# Fitting a minibinder to glycine cleavage system H protein

The binder covers an acidic surface of a bacterial glycine cleavage system H protein, where aspartates and glutamates lie around a small hydrophobic patch.

Target sequence: MSVPTNLRYTEDHEWVKLEDGKAVIGITEFAQSELGDIVFVELPAVGDEIGAGESFGSVESVKTVSELYLPIAGKILEVNENLEDSPELVNESPYEQAWMVVVEPANEADVESLLTAEQYQEAIAE

Starting binder, 63 residues: MSRKERIELILAILMAEMKALRAEYRAIKKKAKNEEDFRIAEELRMDVKEKWIIYKFYERLLQ

Predicted complex (target, then binder):
Amino acid sequence: MSVPTNLRYTEDHEWVKLEDGKAVIGITEFAQSELGDIVFVELPAVGDEIGAGESFGSVESVKTVSELYLPIAGKILEVNENLEDSPELVNESPYEQAWMVVVEPANEADVESLLTAEQYQEAIAE
Amino acid sequence: MSRKERIELILAILMAEMKALRAEYRAIKKKAKNEEDFRIAEELRMDVKEKWIIYKFYERLLQ
């Protein structure tokens, strides 16, 4: 199971890429494999201000709905509208095409408290 | 048309149908005001799931 080394992670299986002061967020390869085929994605509105650990959206597989929790507090700058019509991208390309939101962090340094790839790999290895 | 090409056409049609159903679902959900609207939204959601099952059936035939 690939876990990119340049990202930060949560125990709820969200990833964060810090890029030019902005946080790009999605769910991991592990998360999509555990959920199965994704048939719906619901994302927030651009401009929404969401706290750390608060829901920013949801993904729905055939079996279940899973809430998405924002890893760090911030303002939603962009949402990936392609996921509305092509939710299967979450299964096919979780780290590239299926980024979910771009966030302006309330405090950019909060990313440093998230799990490293090594820590996340240990958390999912069981 | 080859068997593979026919299956790929069926997959493309199912994908287009699911996209259309998802768009209708989003429109209803955004304006939903009563139990009938919510029931219609649920039916559209279930229709998407049904088509996804059929989609996966045909997709496996390409294996």

The target's strands present Val39, Phe40, Glu42 and Glu60, and its loops add Asp37 and Val62. A helical region supplies Glu84, Asp85, Pro87, Glu88 and Glu92. The binder lays two helices across this surface.

All structures and outcomes here come from computer prediction, with nothing measured in the laboratory. Each trial makes one or more substitutions in the parent, the best binder design so far, and is judged against it.

## Trial 1

What happens when Val48Met lengthens a hydrophobic side chain in the binder's second helix?

Result: It is expected to hurt badly, and the starting design remains the parent. Val48 rests against the target's Phe40, whereas the methionine variant cannot be placed reliably on the target. The space beside the ring may suit only a compact side chain.

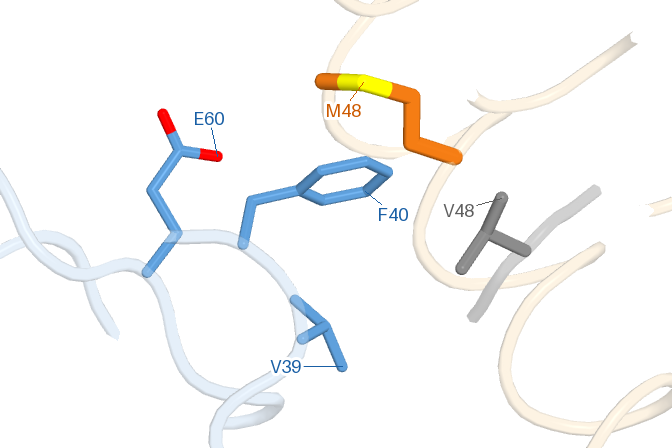
Val48Met near target Val39, Phe40 and Glu60, with the old side chain gray, the new one orange and target residues blue. In every panel, a dashed line is a polar contact in that particular model; the discussion ignores those that don't recur across predictions.

## Trial 2

How do Lys19Asn, Arg22Phe and Tyr25Leu fare together in the first helix?

Result: They are expected to hurt severely and are dropped. In the parent, Arg22 hydrogen-bonds to the target's Val39 backbone and lies against Phe40 and Pro87. Binder Tyr25 touches target Phe40 and hydrogen-bonds to Glu42, while binder Lys19 only grazes the surface. The variant has no dependable bound structure. Lost hydrogen bonds and positive charge are plausible causes.

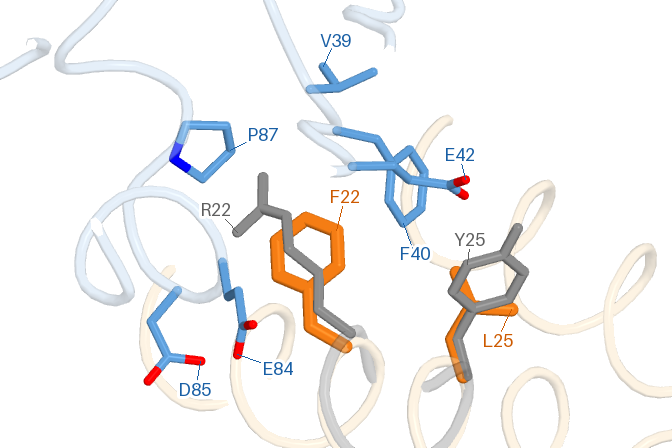
Arg22Phe and Tyr25Leu overlaid on the parent's pose, near target Val39, Phe40, Glu42 and Pro87.

## Trial 3

What does Ala23Arg do in the first helix?

Result: This substitution is expected to help, and it joins the parent. Alanine makes no lasting contact, but arginine forms a salt bridge with the target's Asp85. Its length and charge appear to let an idle position engage the acidic helical region.

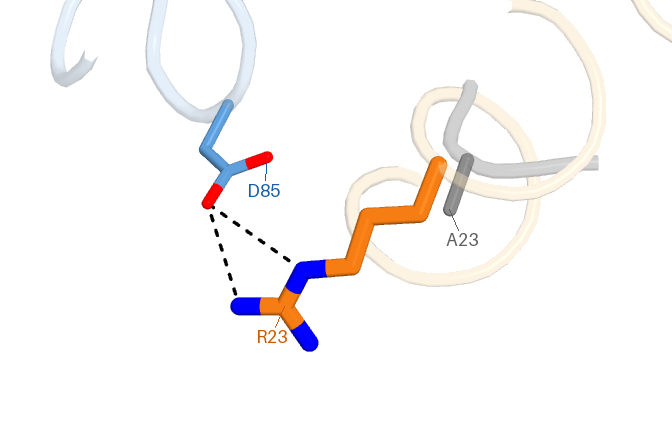
Ala23Arg beside target Asp85.

## Trial 4

What follows from Met15Arg in the first helix, with Trp52His and Arg60Ser in the second?

Result: The set is expected to help, and all three are carried forward. Arg15 keeps methionine's packing against target Glu88 and adds salt bridges to Glu88 and Glu92. Binder His52 retains tryptophan's contact with target Asp37 and Val39, gives up Val62, and hydrogen-bonds to Asp37. Binder position 60 has no steady contact before or after, while Lys19 now leans on target Asp85. The new polar contacts may explain the gain, though no substitution can be credited alone.

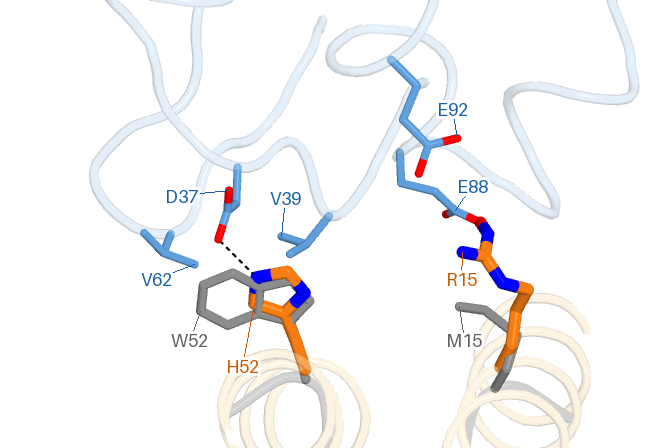
Trp52His and Met15Arg with target Asp37, Val39, Val62, Glu88 and Glu92.

## Trial 5

Lys49Glu reverses a charge in the second helix. With what effect?

Result: The reversal is expected to hurt greatly, so the parent stands. Lysine's salt bridge to target Glu60 is replaced by two negative groups close together, which probably repel each other.

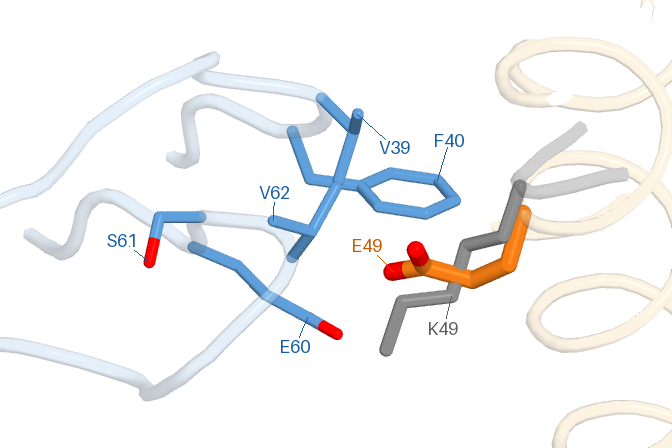
Lys49Glu near target Val39, Phe40, Glu60 and Val62.

## Trial 6

How does Arg15Trp, an aromatic substitution in the first helix, compare with the parent?

Result: It is expected to hurt, and Arg15 stays. Tryptophan still lies against target Glu88 but cannot form salt bridges to it or to Glu92, suggesting that charge matters here beyond bulk. Elsewhere, binder Arg22 loses a hydrogen bond to the target's Asp85 backbone, and binder Lys56 loses its salt bridge to target Asp37.

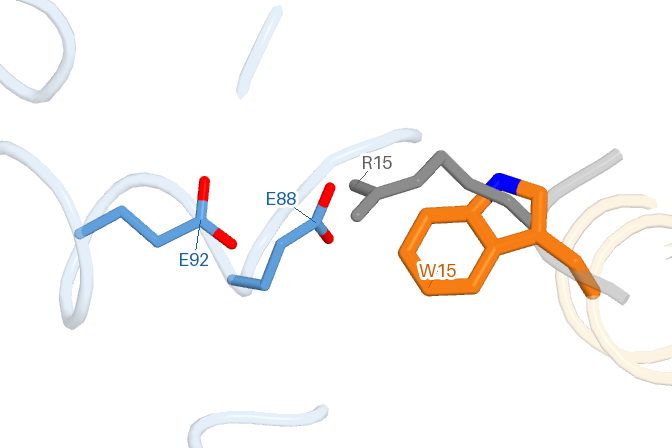
Arg15Trp beside target Glu88 and Glu92.

## Trial 7

What if Arg22Asn and His52Ala shorten a side chain on each helix?

Result: The pair is expected to hurt sharply and is discarded. In the parent, Arg22 hydrogen-bonds to the target backbone at Val39 and Asp85, and His52 to target Asp37. The variant's placement is uncertain, perhaps because asparagine lacks the reach and alanine the polar ring.

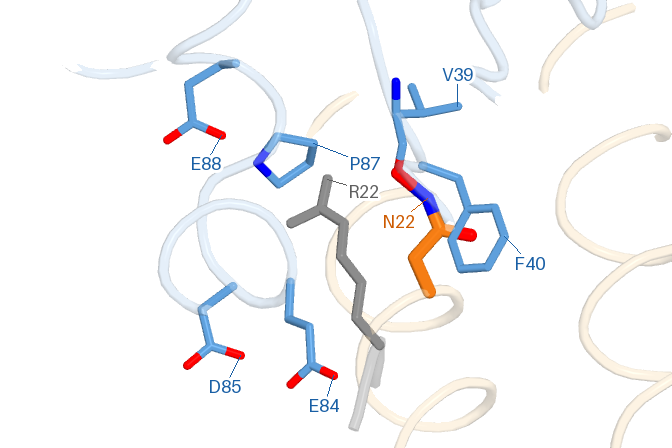
Arg22Asn near target Val39, Phe40, Asp85 and Pro87.

## Trial 8

Arg15Lys, Arg26Met and Arg45Leu replace arginines across both helices. How does the design respond?

Result: Together they are expected to hurt, and none is kept. Lys15 bridges to target Glu88 but not Glu92. Met26 touches target Phe40, abandoning arginine's hydrogen bond to the Glu84 backbone and salt bridge to Asp85. Leu45 merely rests against target Glu60, whereas arginine pairs with its charge and covers Phe40.

Binder Lys19 gains a salt bridge to target Asp85 and binder Lys49 gains packing on target Glu60, but the binder's Val48 leaves target Phe40 and its Lys56 no longer bridges to target Asp37. The net loss of charge pairing is a likely cause.

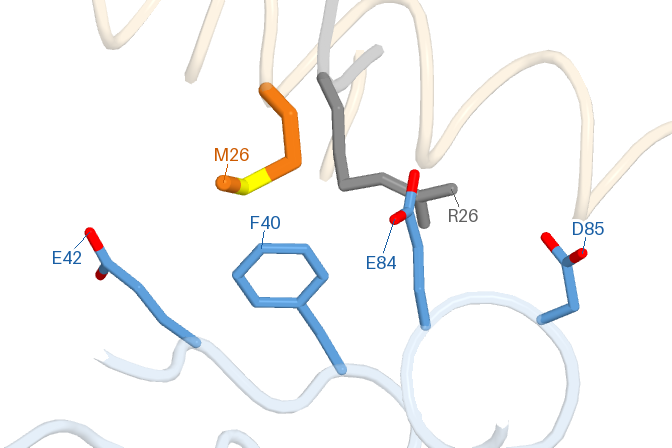
Arg26Met among target Phe40, Glu42, Glu84 and Asp85.

## Trial 9

What comes of Arg15Asn with Lys19His in the first helix?

Result: These are expected to hurt a great deal, leaving the parent unchanged. His19 touches target Asp85 as lysine does, but Asn15 loses arginine's hold on target Glu88 and Glu92. That loss is the likelier cause, although it is not isolated. Binder Lys56 also loses its bridge to target Asp37, while binder Lys49 gains contact with target Val62.

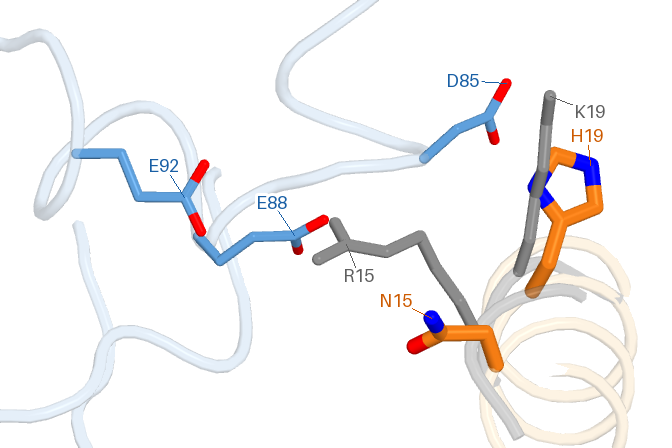
Arg15Asn and Lys19His with target Asp85, Glu88 and Glu92.

## Trial 10

How does Arg22Asn fare on its own?

Result: Even alone it is expected to hurt severely, and Arg22 is retained. No reliable bound arrangement emerges. Arginine spans the target backbone from Val39 to Asp85 while lying on Phe40 and Pro87, a distance asparagine probably cannot cover. This substitution could be enough to account for trial 7.

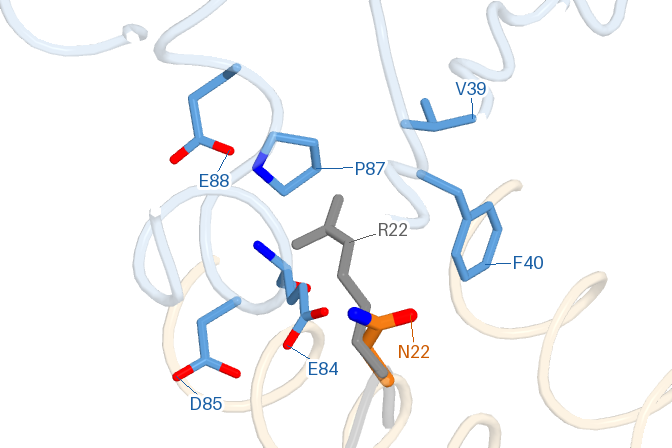
Arg22Asn overlaid on the parent's pose, with target Val39, Phe40, Asp85 and Pro87.

## Trial 11

Arg22Lys, Tyr25Trp and Val48Met each stay within a chemical class. What is their joint effect?

Result: They are expected to hurt badly and are set aside. All three parent residues touch target Phe40, and the variant finds no convincing position. The fit around that ring may depend on shape, but Val48Met is already damaging alone in trial 1, so the other two cannot be judged.

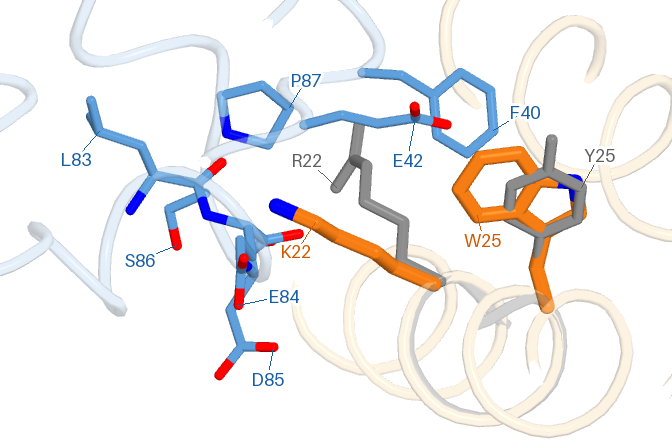
Arg22Lys and Tyr25Trp overlaid on the parent's pose, near target Phe40, Glu42, Asp85 and Pro87.

## Trial 12

What does Lys29Trp do farther along the first helix?

Result: Tryptophan is expected to hurt greatly, so lysine remains. Lys29 forms a salt bridge with target Glu42, and the variant lacks a trustworthy bound structure. Lost charge, added bulk or both could be responsible.

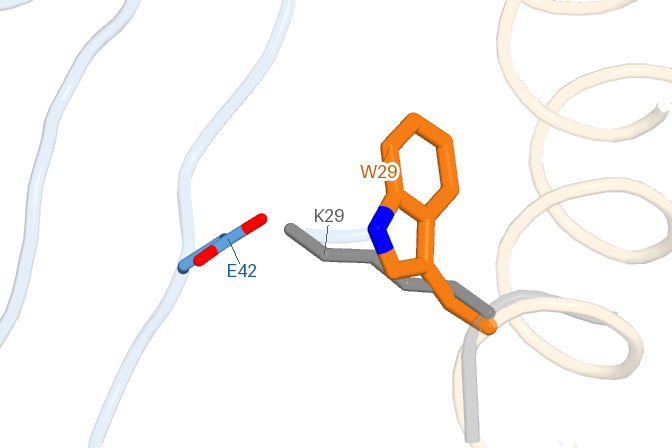
Lys29Trp overlaid on the parent's pose beside target Glu42.

## Trial 13

How do Arg23Lys and Tyr25Asn in the first helix combine with His52Tyr in the second?

Result: The combination is expected to hurt heavily and is dropped. Lys23 loses arginine's packing and salt bridge with target Asp85, Asn25 only brushes target Phe40, and binder Arg15 stops packing against target Glu88. Binder Tyr52 preserves histidine's contacts and, like Lys49, now reaches target Val62. The cost therefore seems to lie in the first helix.

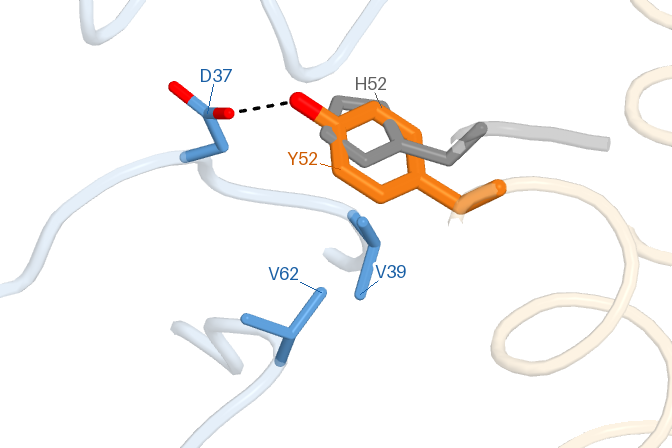
His52Tyr with target Asp37, Val39 and Val62.

## Trial 14

What happens with His52Thr alone?

Result: The substitution is expected to hurt severely, and His52 stays. Histidine hydrogen-bonds to target Asp37 and lies against Asp37 and Val39, while the threonine variant cannot be positioned with confidence. Tryptophan, histidine and tyrosine all reach these residues, so threonine may simply be too short.

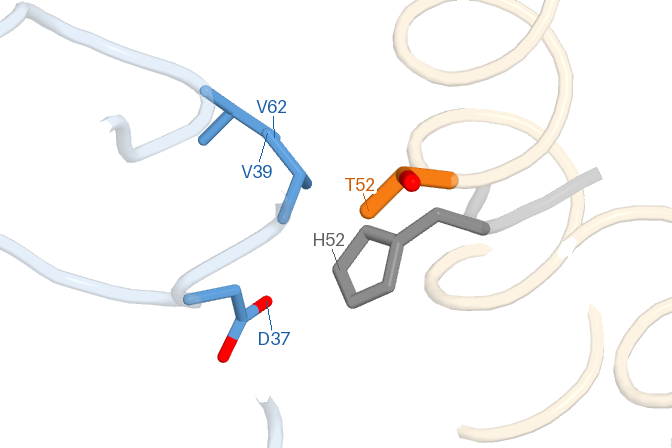
His52Thr near target Asp37, Val39 and Val62.

## Trial 15

Tyr25Arg adds a charge to the first helix, and Lys49Leu removes one from the second. What is the balance?

Result: The pair is expected to help, and both enter the parent. Arg25 lies against target Phe40 as tyrosine does. Leu49 trades lysine's salt bridge with target Glu60 for hydrophobic contact with Val39. The gain could reflect that packing or arginine's charge near an acidic surface. Since the bridge is dispensable here, repulsion looks the better explanation for trial 5.

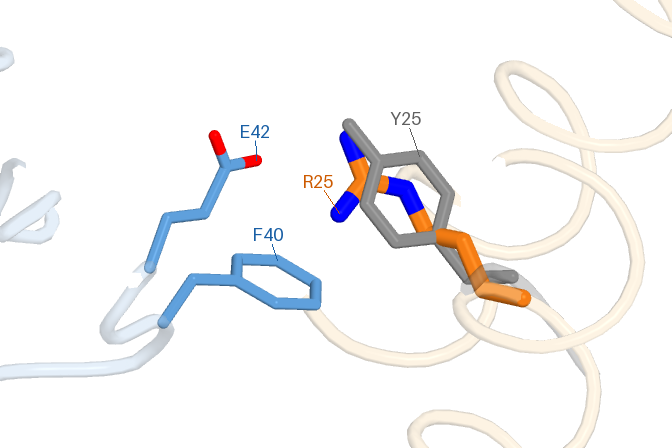
Tyr25Arg beside target Phe40 and Glu42.

## Trial 16

What if Arg15Tyr exchanges a charge for a ring while His52Arg does the reverse?

Result: This is expected to hurt badly, and neither is adopted. The parent's Arg15 pairs with target Glu88 and Glu92, and its His52 meets target Asp37 and Val39. The variant's placement is too uncertain to show what replaces these contacts. A cost from losing Arg15 would agree with trial 6, but the share due to His52Arg is unknown.

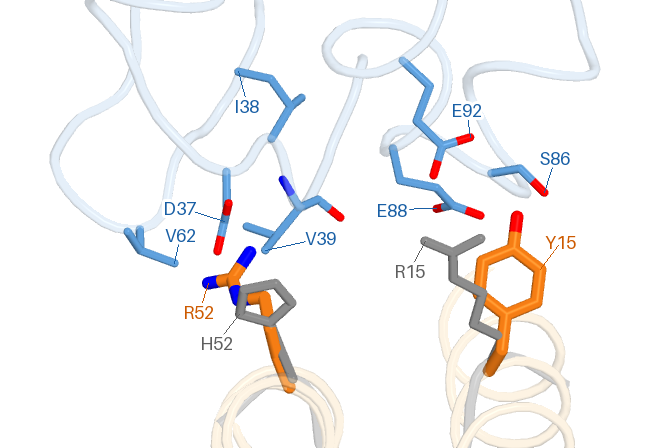
His52Arg and Arg15Tyr overlaid on the parent's pose, near target Asp37, Val39, Val62, Glu88 and Glu92.

## Trial 17

Lys33Glu reverses a charge in a binder loop. What follows?

Result: It is expected to make little difference, and the parent is kept. Neither side chain has a lasting contact with the target, which probably explains why this reversal is tolerated.

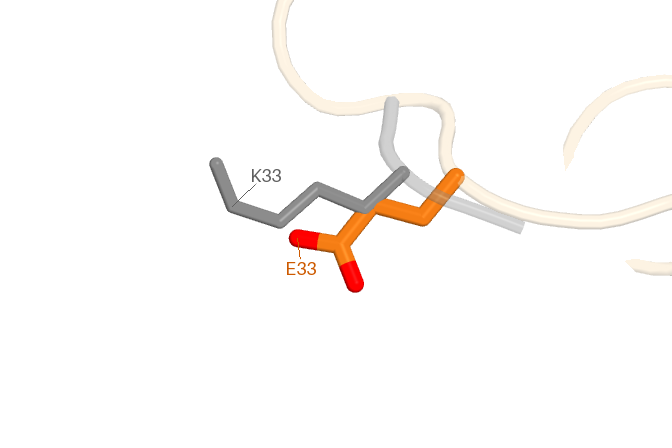
Lys33Glu, with no target residue close enough to be drawn.

## What this target wants from a binder

The best design overall: MSRKERIELILAILRAEMKALRRERRAIKKKAKNEEDFRIAEELRMDVLEKHIIYKFYESLLQ

It carries Met15Arg, Ala23Arg, Tyr25Arg, Lys49Leu, Trp52His and Arg60Ser. Its interface is modelled with confidence and is predicted to be far better than that of the starting design.

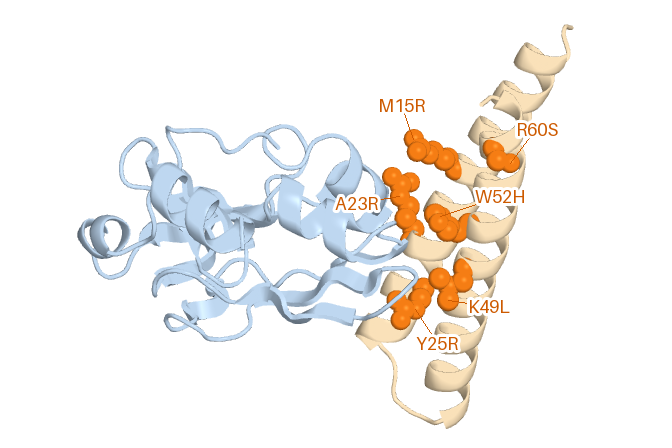
The final complex, with the target pale blue, the binder pale orange and side chains that differ from the start as orange spheres.

The predictions favor long, positive side chains facing the target's acids. Binder Arg15 pairs with target Glu88 and Glu92, Arg23 with target Asp85, and Lys29 with target Glu42, each supported by a single substitution. Binder Arg26, Arg45 and Lys56 bridge to other target acids, though none is tested alone. Arginine is strongly favored at binder position 22, where it joins backbone hydrogen bonds to packing on target Phe40 and Pro87.

Over the hydrophobic patch, the predictions favor compact Val48 against target Phe40, and a hydrogen-bonding ring such as His52 against target Asp37 and Val39. Binder Arg25 and Leu49, covering target Phe40 and Val39 respectively, are favored as a pair.

The predictions argue against a negative charge at binder position 49, short side chains at 22 or 52, methionine at 48, and tryptophan in place of the positive residues at 15 or 29.